# Refining a nanobody against L-rhamnose mutarotase

The target was L-rhamnose mutarotase from Actinomycetes, possibly a single domain of it: MRIALHTRVRADRVDAYEQAHREVPAELTRAIRAAGCTSWTIWRSGTELFHLLECEDYASLLAALEKLPVNMAWQARMAELLDVVHDYSDEGADAGLPVVWQL

The starting binder was a nanobody (VHH): QVQLVESGGGSVQPGGSLRLSCVVSGYISNIKFYGWFRQVPGKGLEWVSGIDRSDGSTYYADSVKGRFTISQDNAKNTVYLQMNSLKPEDTAMYYCAAWRRFLLGGPTKYYWGKGTQVTVSS

Structure prediction before any mutation:
Amino acid sequence: MRIALHTRVRADRVDAYEQAHREVPAELTRAIRAAGCTSWTIWRSGTELFHLLECEDYASLLAALEKLPVNMAWQARMAELLDVVHDYSDEGADAGLPVVWQL
Amino acid sequence: QVQLVESGGGSVQPGGSLRLSCVVSGYISNIKFYGWFRQVPGKGLEWVSGIDRSDGSTYYADSVKGRFTISQDNAKNTVYLQMNSLKPEDTAMYYCAAWRRFLLGGPTKYYWGKGTQVTVSS
């Protein structure tokens, strides 16, 4: 399944965000793949970030990562860099951006 | 919309104990986890411990396992960190945090306290 996300980096943290992603912990990358994520790409335009993920089951992916210590540390690091623009967490609702059109 | 207030920090000798408290208030209906983080000046933020509000499961960084215990009192909306066998390397500013269910890519909103200092020295 494909999941699209929109996030925003703080205006003074763009370089820090990009540097952090040159150093993504290998343990985290392995866990993401083991949980069924086959692709994850992040694009940046100014402070706007666009994600496309391909995974077997998004709810299972989230459940596998949310209690993992390396991911807890990573998410705290990201929280210092990002602005909050969407509340993807409410009620386990559709966590991605709605599809408008698909070829 | 969520506020966190830490207390219980202070100075202690190596081998000593401290208990941190964090009172959580505001709109907590979608908060999944409470936890503790710490920061040493000149270093990055380090996750210490977490607790799942719904099932009480507890999680610890390897550096504190067996020495620290996280707990919660849901009647008082309070989370605790019991810190035993303290070492000089445990010296840091300790932050209480609350966060929603994790979403990949980091849009998860964290709420933070202002921190409480823990100093372990002879």

The site on the target was largely helical. It offered hydrophobic side chains such as Trp40, Leu62, Met72 and Tyr88, the basic Lys67, and the acidic Glu66, Glu80, Asp87 and Asp90.

All structures and changes in binding described here were computed from modelled complexes, and none was measured. Each variant was built on and compared with the baseline, the best design up to that point. Residues are numbered sequentially along each chain rather than by an antibody scheme, and every substitution was in the binder.

## 1. Tyr110Glu

Tyr110, in the binder's CDR3 loop, became glutamate. The starting design could not be placed reliably on the target, so the tyrosine's partners were unknown. The substitution was predicted to be deleterious. The variant's placement was also uncertain, leaving no contacts to explain the cost of trading a ring for an acid.

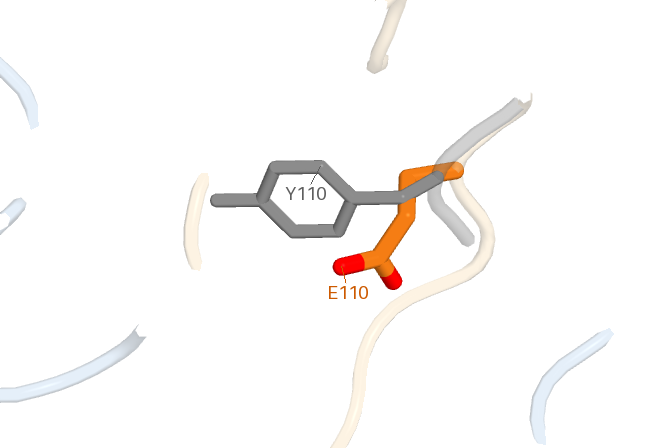
Tyr110Glu, with the old binder laid onto the new pose, the old side chain gray and the new one orange; target residues, blue elsewhere, are too distant to draw. These views use one predicted model apiece and draw its polar contacts as dashes; the discussion ignores those that don't recur across predictions.

## 2. Phe102Arg and Tyr110Ala

Two CDR3 aromatics, neither with assignable contacts, were replaced: Phe102 by arginine and Tyr110 by alanine. Predicted affinity decreased. No dependable pose emerged, and the effects of losing the two rings could not be separated.

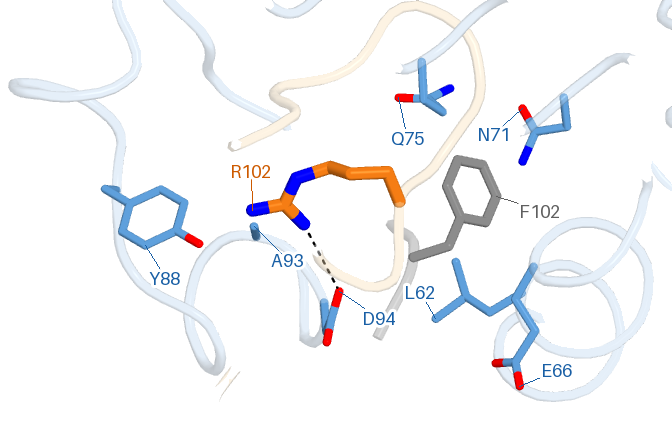
Phe102Arg among target residues including Leu62, Glu66, Asn71 and Gln75.

## 3. Lys32Arg and Asp52Tyr

Again on the unplaced starting design, Lys32 in CDR1 became arginine and Asp52 in CDR2 became tyrosine. The pair was predicted to boost binding greatly and became the baseline.

The binder now had a defined pose, with Arg32 forming a salt bridge to target Glu66 and Tyr52 lying against target Lys67. An aromatic ring can cover the hydrocarbon stem of a lysine, but this variant alone could not show which substitution mattered.

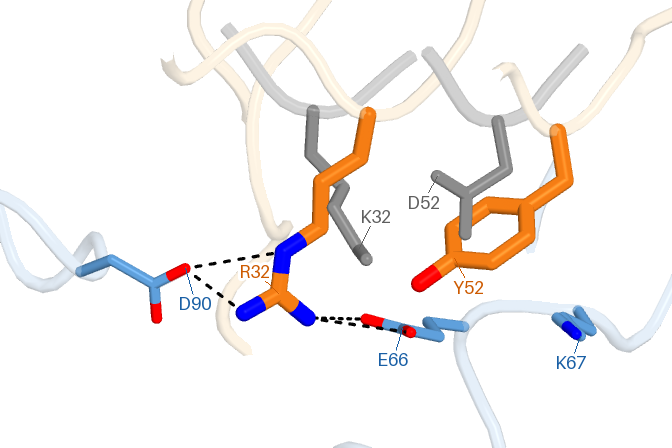
Lys32Arg and Asp52Tyr with target Glu66, Lys67 and Asp90.

## 4. Arg32Lys

Binder Arg32, the partner of target Glu66, was returned to lysine. The reversal was predicted to be roughly neutral, and the baseline kept arginine.

Lys32 made no lasting contact, and some CDR3 contacts shifted. Because this variant differed from the start only by Asp52Tyr, it identified the tyrosine as the main source of the preceding gain.

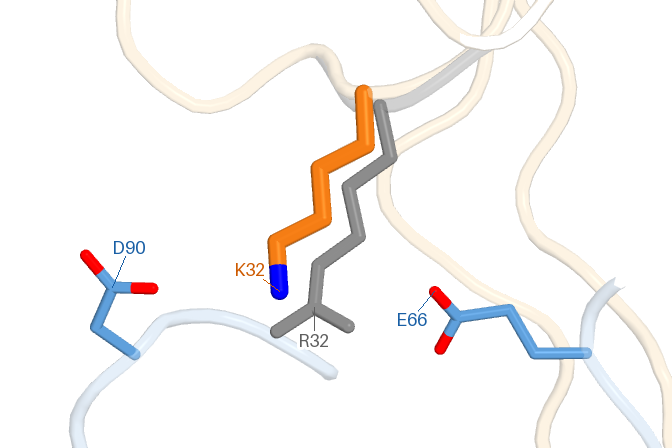
Arg32Lys beside target Glu66 and Asp90.

## 5. Lys109Tyr

Lys109 in CDR3, which had no consistent partner on the target, became tyrosine. This was predicted to be beneficial and was carried forward. Tyr109 rested against target Val84, suggesting that a ring used this hydrophobic surface better than a flexible, charged chain, although CDR3 gave up contacts with target Leu65 and Asn71.

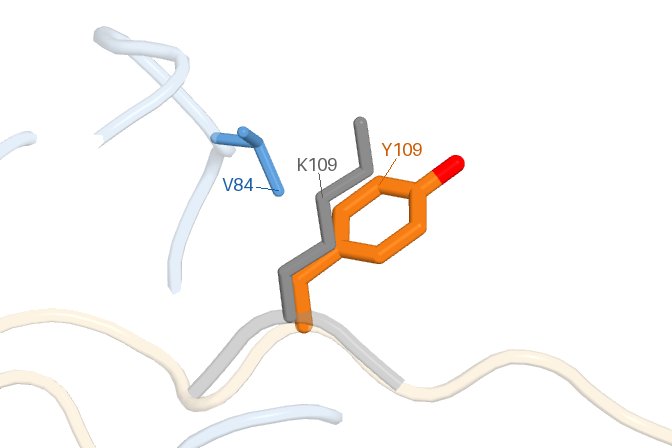
Lys109Tyr next to target Val84.

## 6. Arg32Tyr and Tyr52Asn

Binder Arg32, now paired with target Glu66 and Asp90, became tyrosine, while Tyr52, against target Lys67, became asparagine. Predicted affinity fell sharply, and the pose became uncertain. Given variant 4, losing the ring at position 52 was a plausible cause, though the lost charge at 32 may have contributed.

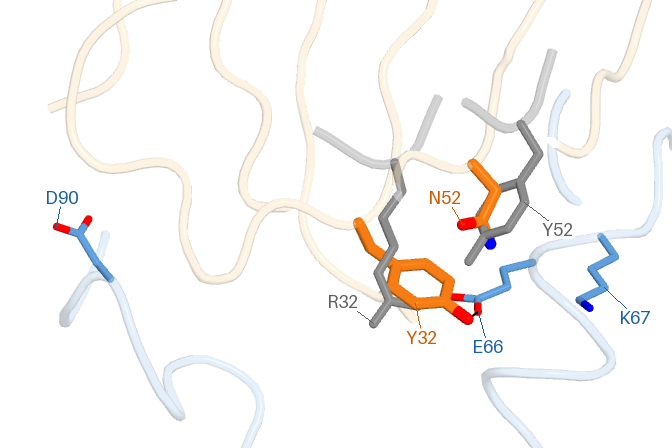
Arg32Tyr and Tyr52Asn with target Glu66, Lys67 and Asp90.

## 7. Phe33Tyr

Phe33 in CDR1 sat against target Glu66, Lys67 and Met72. Changing it to tyrosine, which adds only a hydroxyl, was predicted to be very harmful.

Tyr33 hydrogen-bonded to the backbone of target Glu66 and stayed on Met72, but left Lys67. The new bond may not have repaid the cost of burying a polar group and shifting the ring.

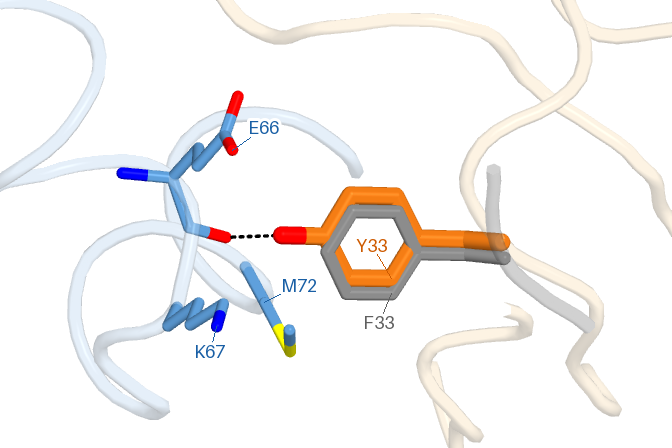
Phe33Tyr amid target Glu66, Lys67 and Met72.

## 8. Tyr109Gln

Glutamine replaced binder Tyr109, which touched target Val84. The change was predicted to diminish binding. Gln109 still reached the same valine, so the difference probably lay in the quality of the contact, a broad ring suiting it better than a polar amide.

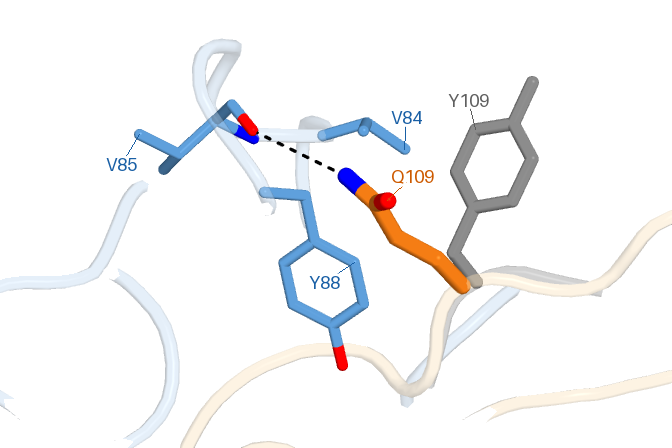
Tyr109Gln near target Val84, Val85 and Tyr88.

## 9. Pro107Leu

Pro107 in CDR3, in contact with target Leu82 and Val84, became leucine. Predicted affinity increased, and Leu107 joined the baseline.

The leucine reached target Thr7 and Tyr88 instead. Elsewhere, binder Arg100 gained a salt bridge to target Asp90, and CDR3 picked up target Ser89 and Asn71, while binder Arg32 and Arg101 lost their bridges to target Glu66. A longer side chain on a freer backbone may have let the loop settle more favorably.

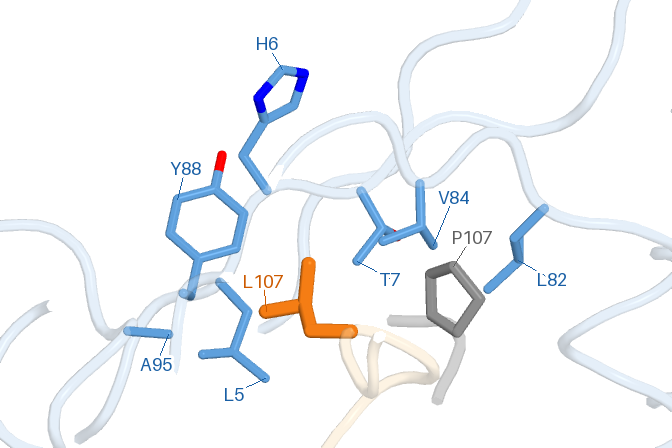
Pro107Leu with target residues including Thr7, Leu82, Val84 and Tyr88.

## 10. Leu103Trp and Gly106Thr

In CDR3, Leu103 lay on target Tyr88, and Gly106 grazed target Gln75, Met78, Leu82 and Val84. Enlarging them to tryptophan and threonine was predicted to be strongly deleterious.

Trp103 added target Tyr58, Leu62 and Ala95, and Thr106 brushed target Thr7 and Gln75, but the loop lost contacts with target His86 and Ser89. Extra bulk at either position may have displaced it.

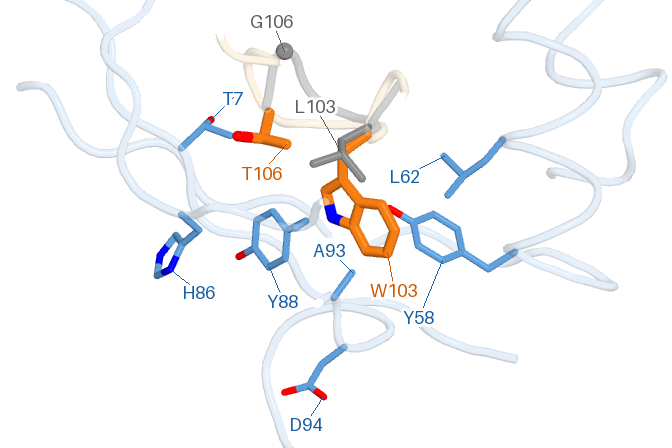
Leu103Trp and Gly106Thr with target residues including Thr7, Tyr58, Leu62 and Tyr88.

## 11. Asn30Gly

Asn30 in CDR1, without a stable target contact, became glycine. A large decrease in affinity was predicted.

Gly30 had no partner either. Among several distant shifts, binder Arg100 lost target Asp90 while binder Arg32 regained target Glu66. These contacts gave no clear explanation, though glycine may have loosened CDR1.

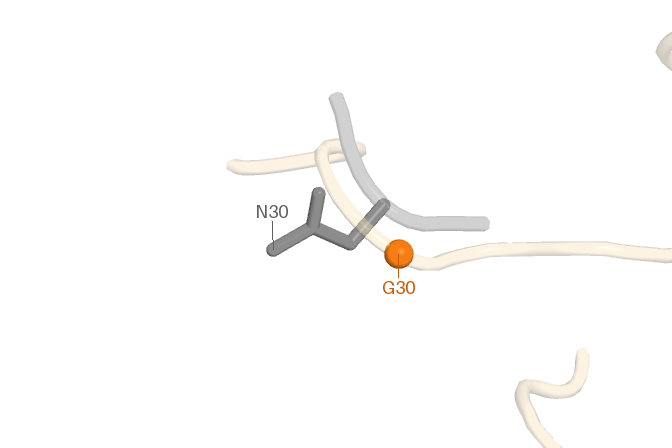
Asn30Gly, with no target residue near enough to draw.

## 12. Leu107Gln and Thr108Tyr

Binder Leu107, against target Thr7 and Tyr88, became glutamine, and Thr108, which skimmed target Gln75 and Val84, became tyrosine. Together they were predicted to diminish binding severely.

Gln107 moved to target Leu82 and Val85 and hydrogen-bonded to the Asp83 backbone, while Tyr108 bonded to target Asn71. Binder Phe102, however, lost target Leu62 and Leu65. The new polar bonds were apparently a poor exchange for hydrophobic packing.

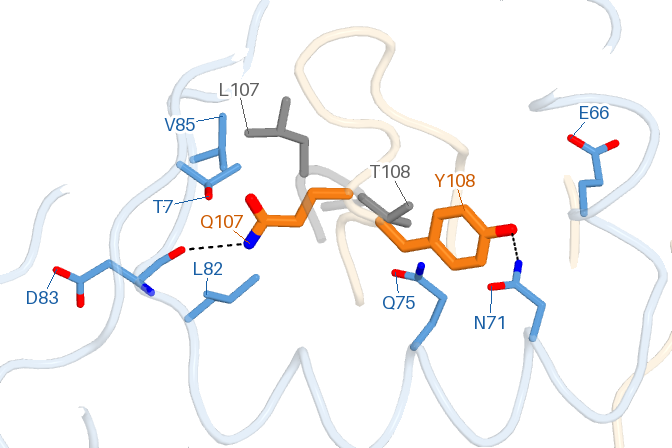
Leu107Gln and Thr108Tyr with target residues including Asn71, Gln75, Leu82 and Asp83.

## 13. Tyr59Gln and Leu104Gly

Tyr59 in CDR2 covered target Lys67 and Met72, and Leu104 in CDR3 nestled among target Trp40, Tyr58, Leu61 and Leu62. They became glutamine and glycine, respectively. The pair was predicted to be highly harmful, and the binder could no longer be placed reliably. Both substitutions removed nonpolar surface, so either could have been responsible.

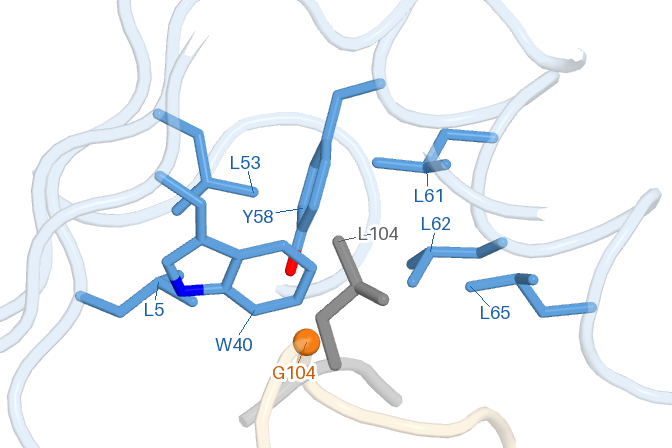
Leu104Gly among target residues including Trp40, Tyr58, Leu61 and Leu62.

## 14. Gly105Asn

Gly105 in CDR3, lightly touching target Leu5, Thr7, Trp40, His51 and Leu82, became asparagine. Predicted affinity dropped steeply.

Asn105 hydrogen-bonded to target His51, but neighboring binder Leu104 lost target Leu61. This enclosed spot probably had little room for a side chain, or required a backbone shape that favors glycine.

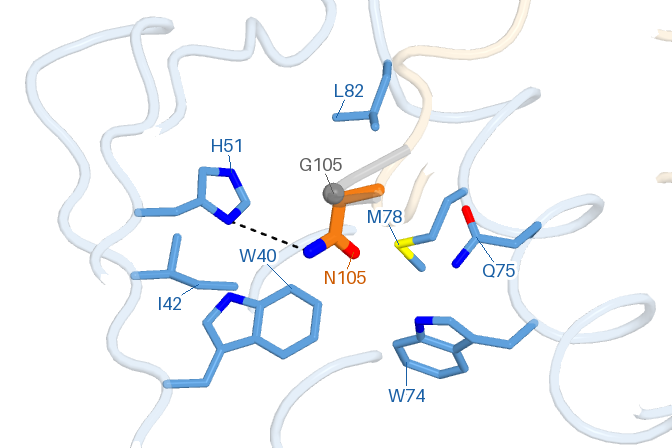
Gly105Asn with target residues including Trp40, His51, Met78 and Leu82.

## 15. Asp55Lys and Arg101Asn

Asp55 in CDR2, at the edge of target Lys67, became lysine, and Arg101 in CDR3, against target Ser89, became asparagine. The combination was predicted to be very deleterious and left the pose unresolved. Repulsion from target Lys67 or the loss of a positive charge near the target's acids could explain this, but neither was tested alone.

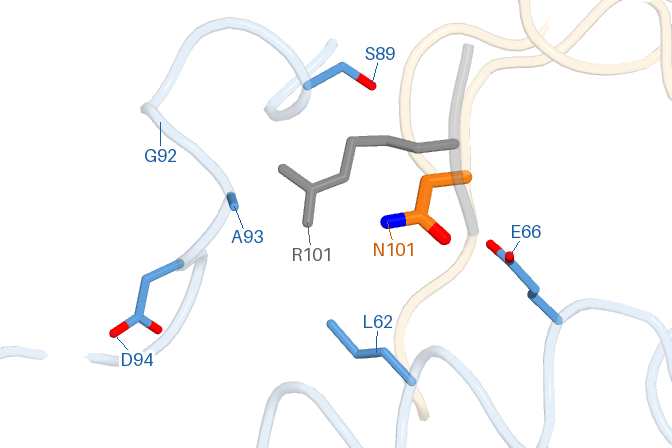
Arg101Asn, with the variant laid onto the earlier design's pose, near target residues including Glu66, Ser89 and Asp94.

## 16. Arg32Leu

Binder Arg32, by now only in glancing contact with target Glu66, became leucine. This was predicted to diminish binding greatly.

Leu32 was similarly peripheral, while binder Tyr109 lost target His86 and Asp87. Since lysine had been tolerated in an earlier baseline, position 32 may benefit from a positive charge even without a persistent salt bridge.

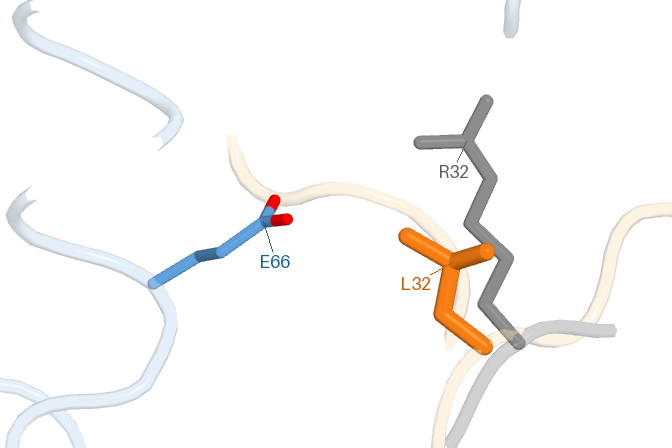
Arg32Leu beside target Glu66.

## 17. Arg100Lys and Leu107Pro

Arg100 in CDR3, which bridged target Asp87 and Asp90 and touched Ser89, became lysine. Binder Leu107, on target Thr7 and Tyr88, reverted to proline. The variant was predicted to be harmful.

Lys100 kept the arginine's partners, whereas Pro107 returned to target Leu82 and Val84. The result was consistent with undoing variant 9, although a cost from lysine could not be excluded.

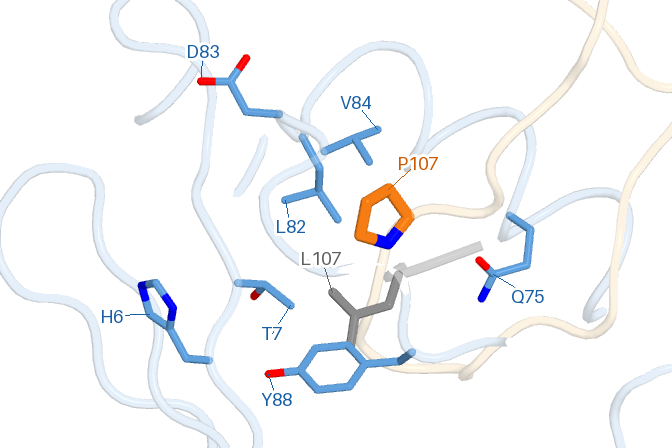
Leu107Pro with target residues including Thr7, Leu82, Val84 and Tyr88.

## 18. Phe33Pro

Proline replaced binder Phe33, the ring against target Glu66, Lys67 and Met72. Predicted affinity decreased dramatically, and no trustworthy pose remained. Proline both removes the aromatic surface and restricts the backbone, either of which could have unseated CDR1.

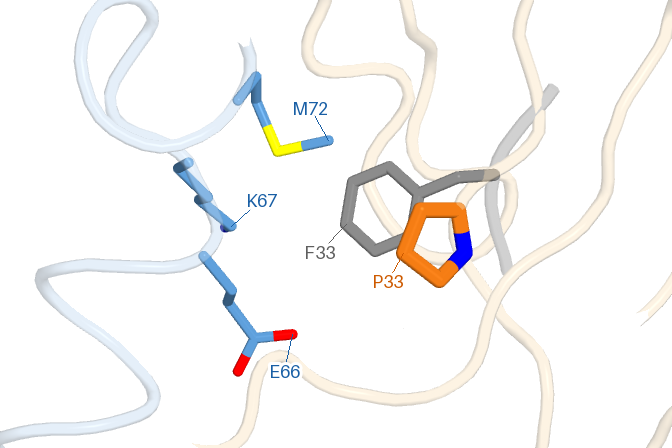
Phe33Pro with target Glu66, Lys67 and Met72.

## 19. Arg100Lys and Tyr110Phe

Binder Arg100, engaged with target Asp87, Ser89 and Asp90, became lysine, and Tyr110, resting on target Ala79, became phenylalanine. These conservative changes were predicted to be strongly deleterious.

Lys100 kept both salt bridges but lost target Ser89, and Phe110 stayed on target Ala79. Such modest differences did not explain the size of the loss, and neither substitution was tested alone.

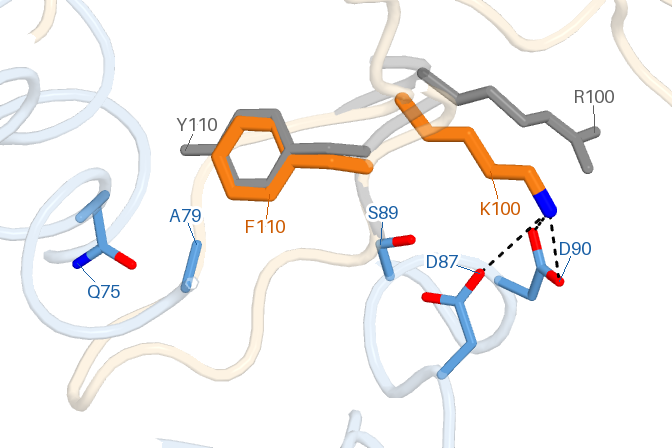
Arg100Lys and Tyr110Phe with target Gln75, Ala79, Asp87, Ser89 and Asp90.

## The final design

The best design was variant 9, carrying Lys32Arg, Asp52Tyr, Pro107Leu and Lys109Tyr: QVQLVESGGGSVQPGGSLRLSCVVSGYISNIRFYGWFRQVPGKGLEWVSGIYRSDGSTYYADSVKGRFTISQDNAKNTVYLQMNSLKPEDTAMYYCAAWRRFLLGGLTYYYWGKGTQVTVSS

It was predicted to bind far better than the start, with a confidently modelled interface.

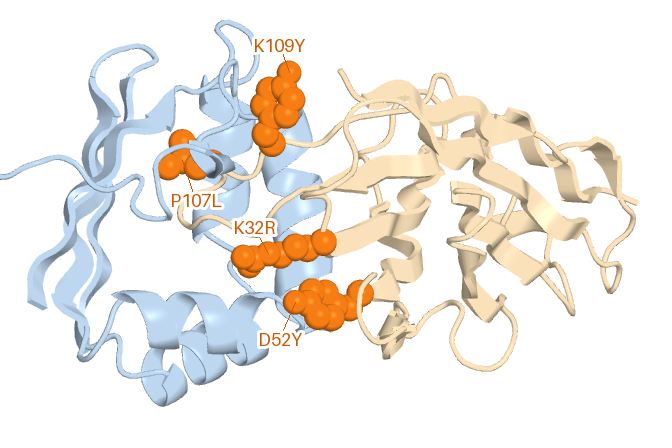
The final complex, with the target pale blue, the binder pale orange and side chains that differ from the start as orange spheres.

## What this target wants from a binder

The predictions favored aromatic rings around target Lys67 and Met72, supplied by binder Phe33, Tyr52 and Tyr59. Tyrosine at 52 gave the clearest gain, while position 33 preferred phenylalanine even to tyrosine.

In CDR3, they favored a hydrophobic run of Phe102, Leu103, Leu104 and Leu107 against the target surface formed by Trp40, Leu62 and Tyr88, with glycine at binder position 105 and perhaps 106. Position 109 preferred tyrosine, which finally lay along target Val85, His86 and Asp87. Every variant that replaced binder Tyr110 fared worse.

Positive charge appeared useful near the target's acids, with binder Arg100 facing target Asp87 and Asp90, and a basic residue at binder position 32 near target Glu66. The framework also took part, though it was never varied: binder Phe37 and Trp47 met the target between Pro69 and Ala76, and binder Gln39 and Leu45 hydrogen-bonded to target Glu80.

The predictions argued against crowding the middle of CDR3, putting glycine at 30 or proline at 33, and trading hydrophobic packing for polar contacts. Several variants gained a hydrogen bond and still lost much predicted affinity.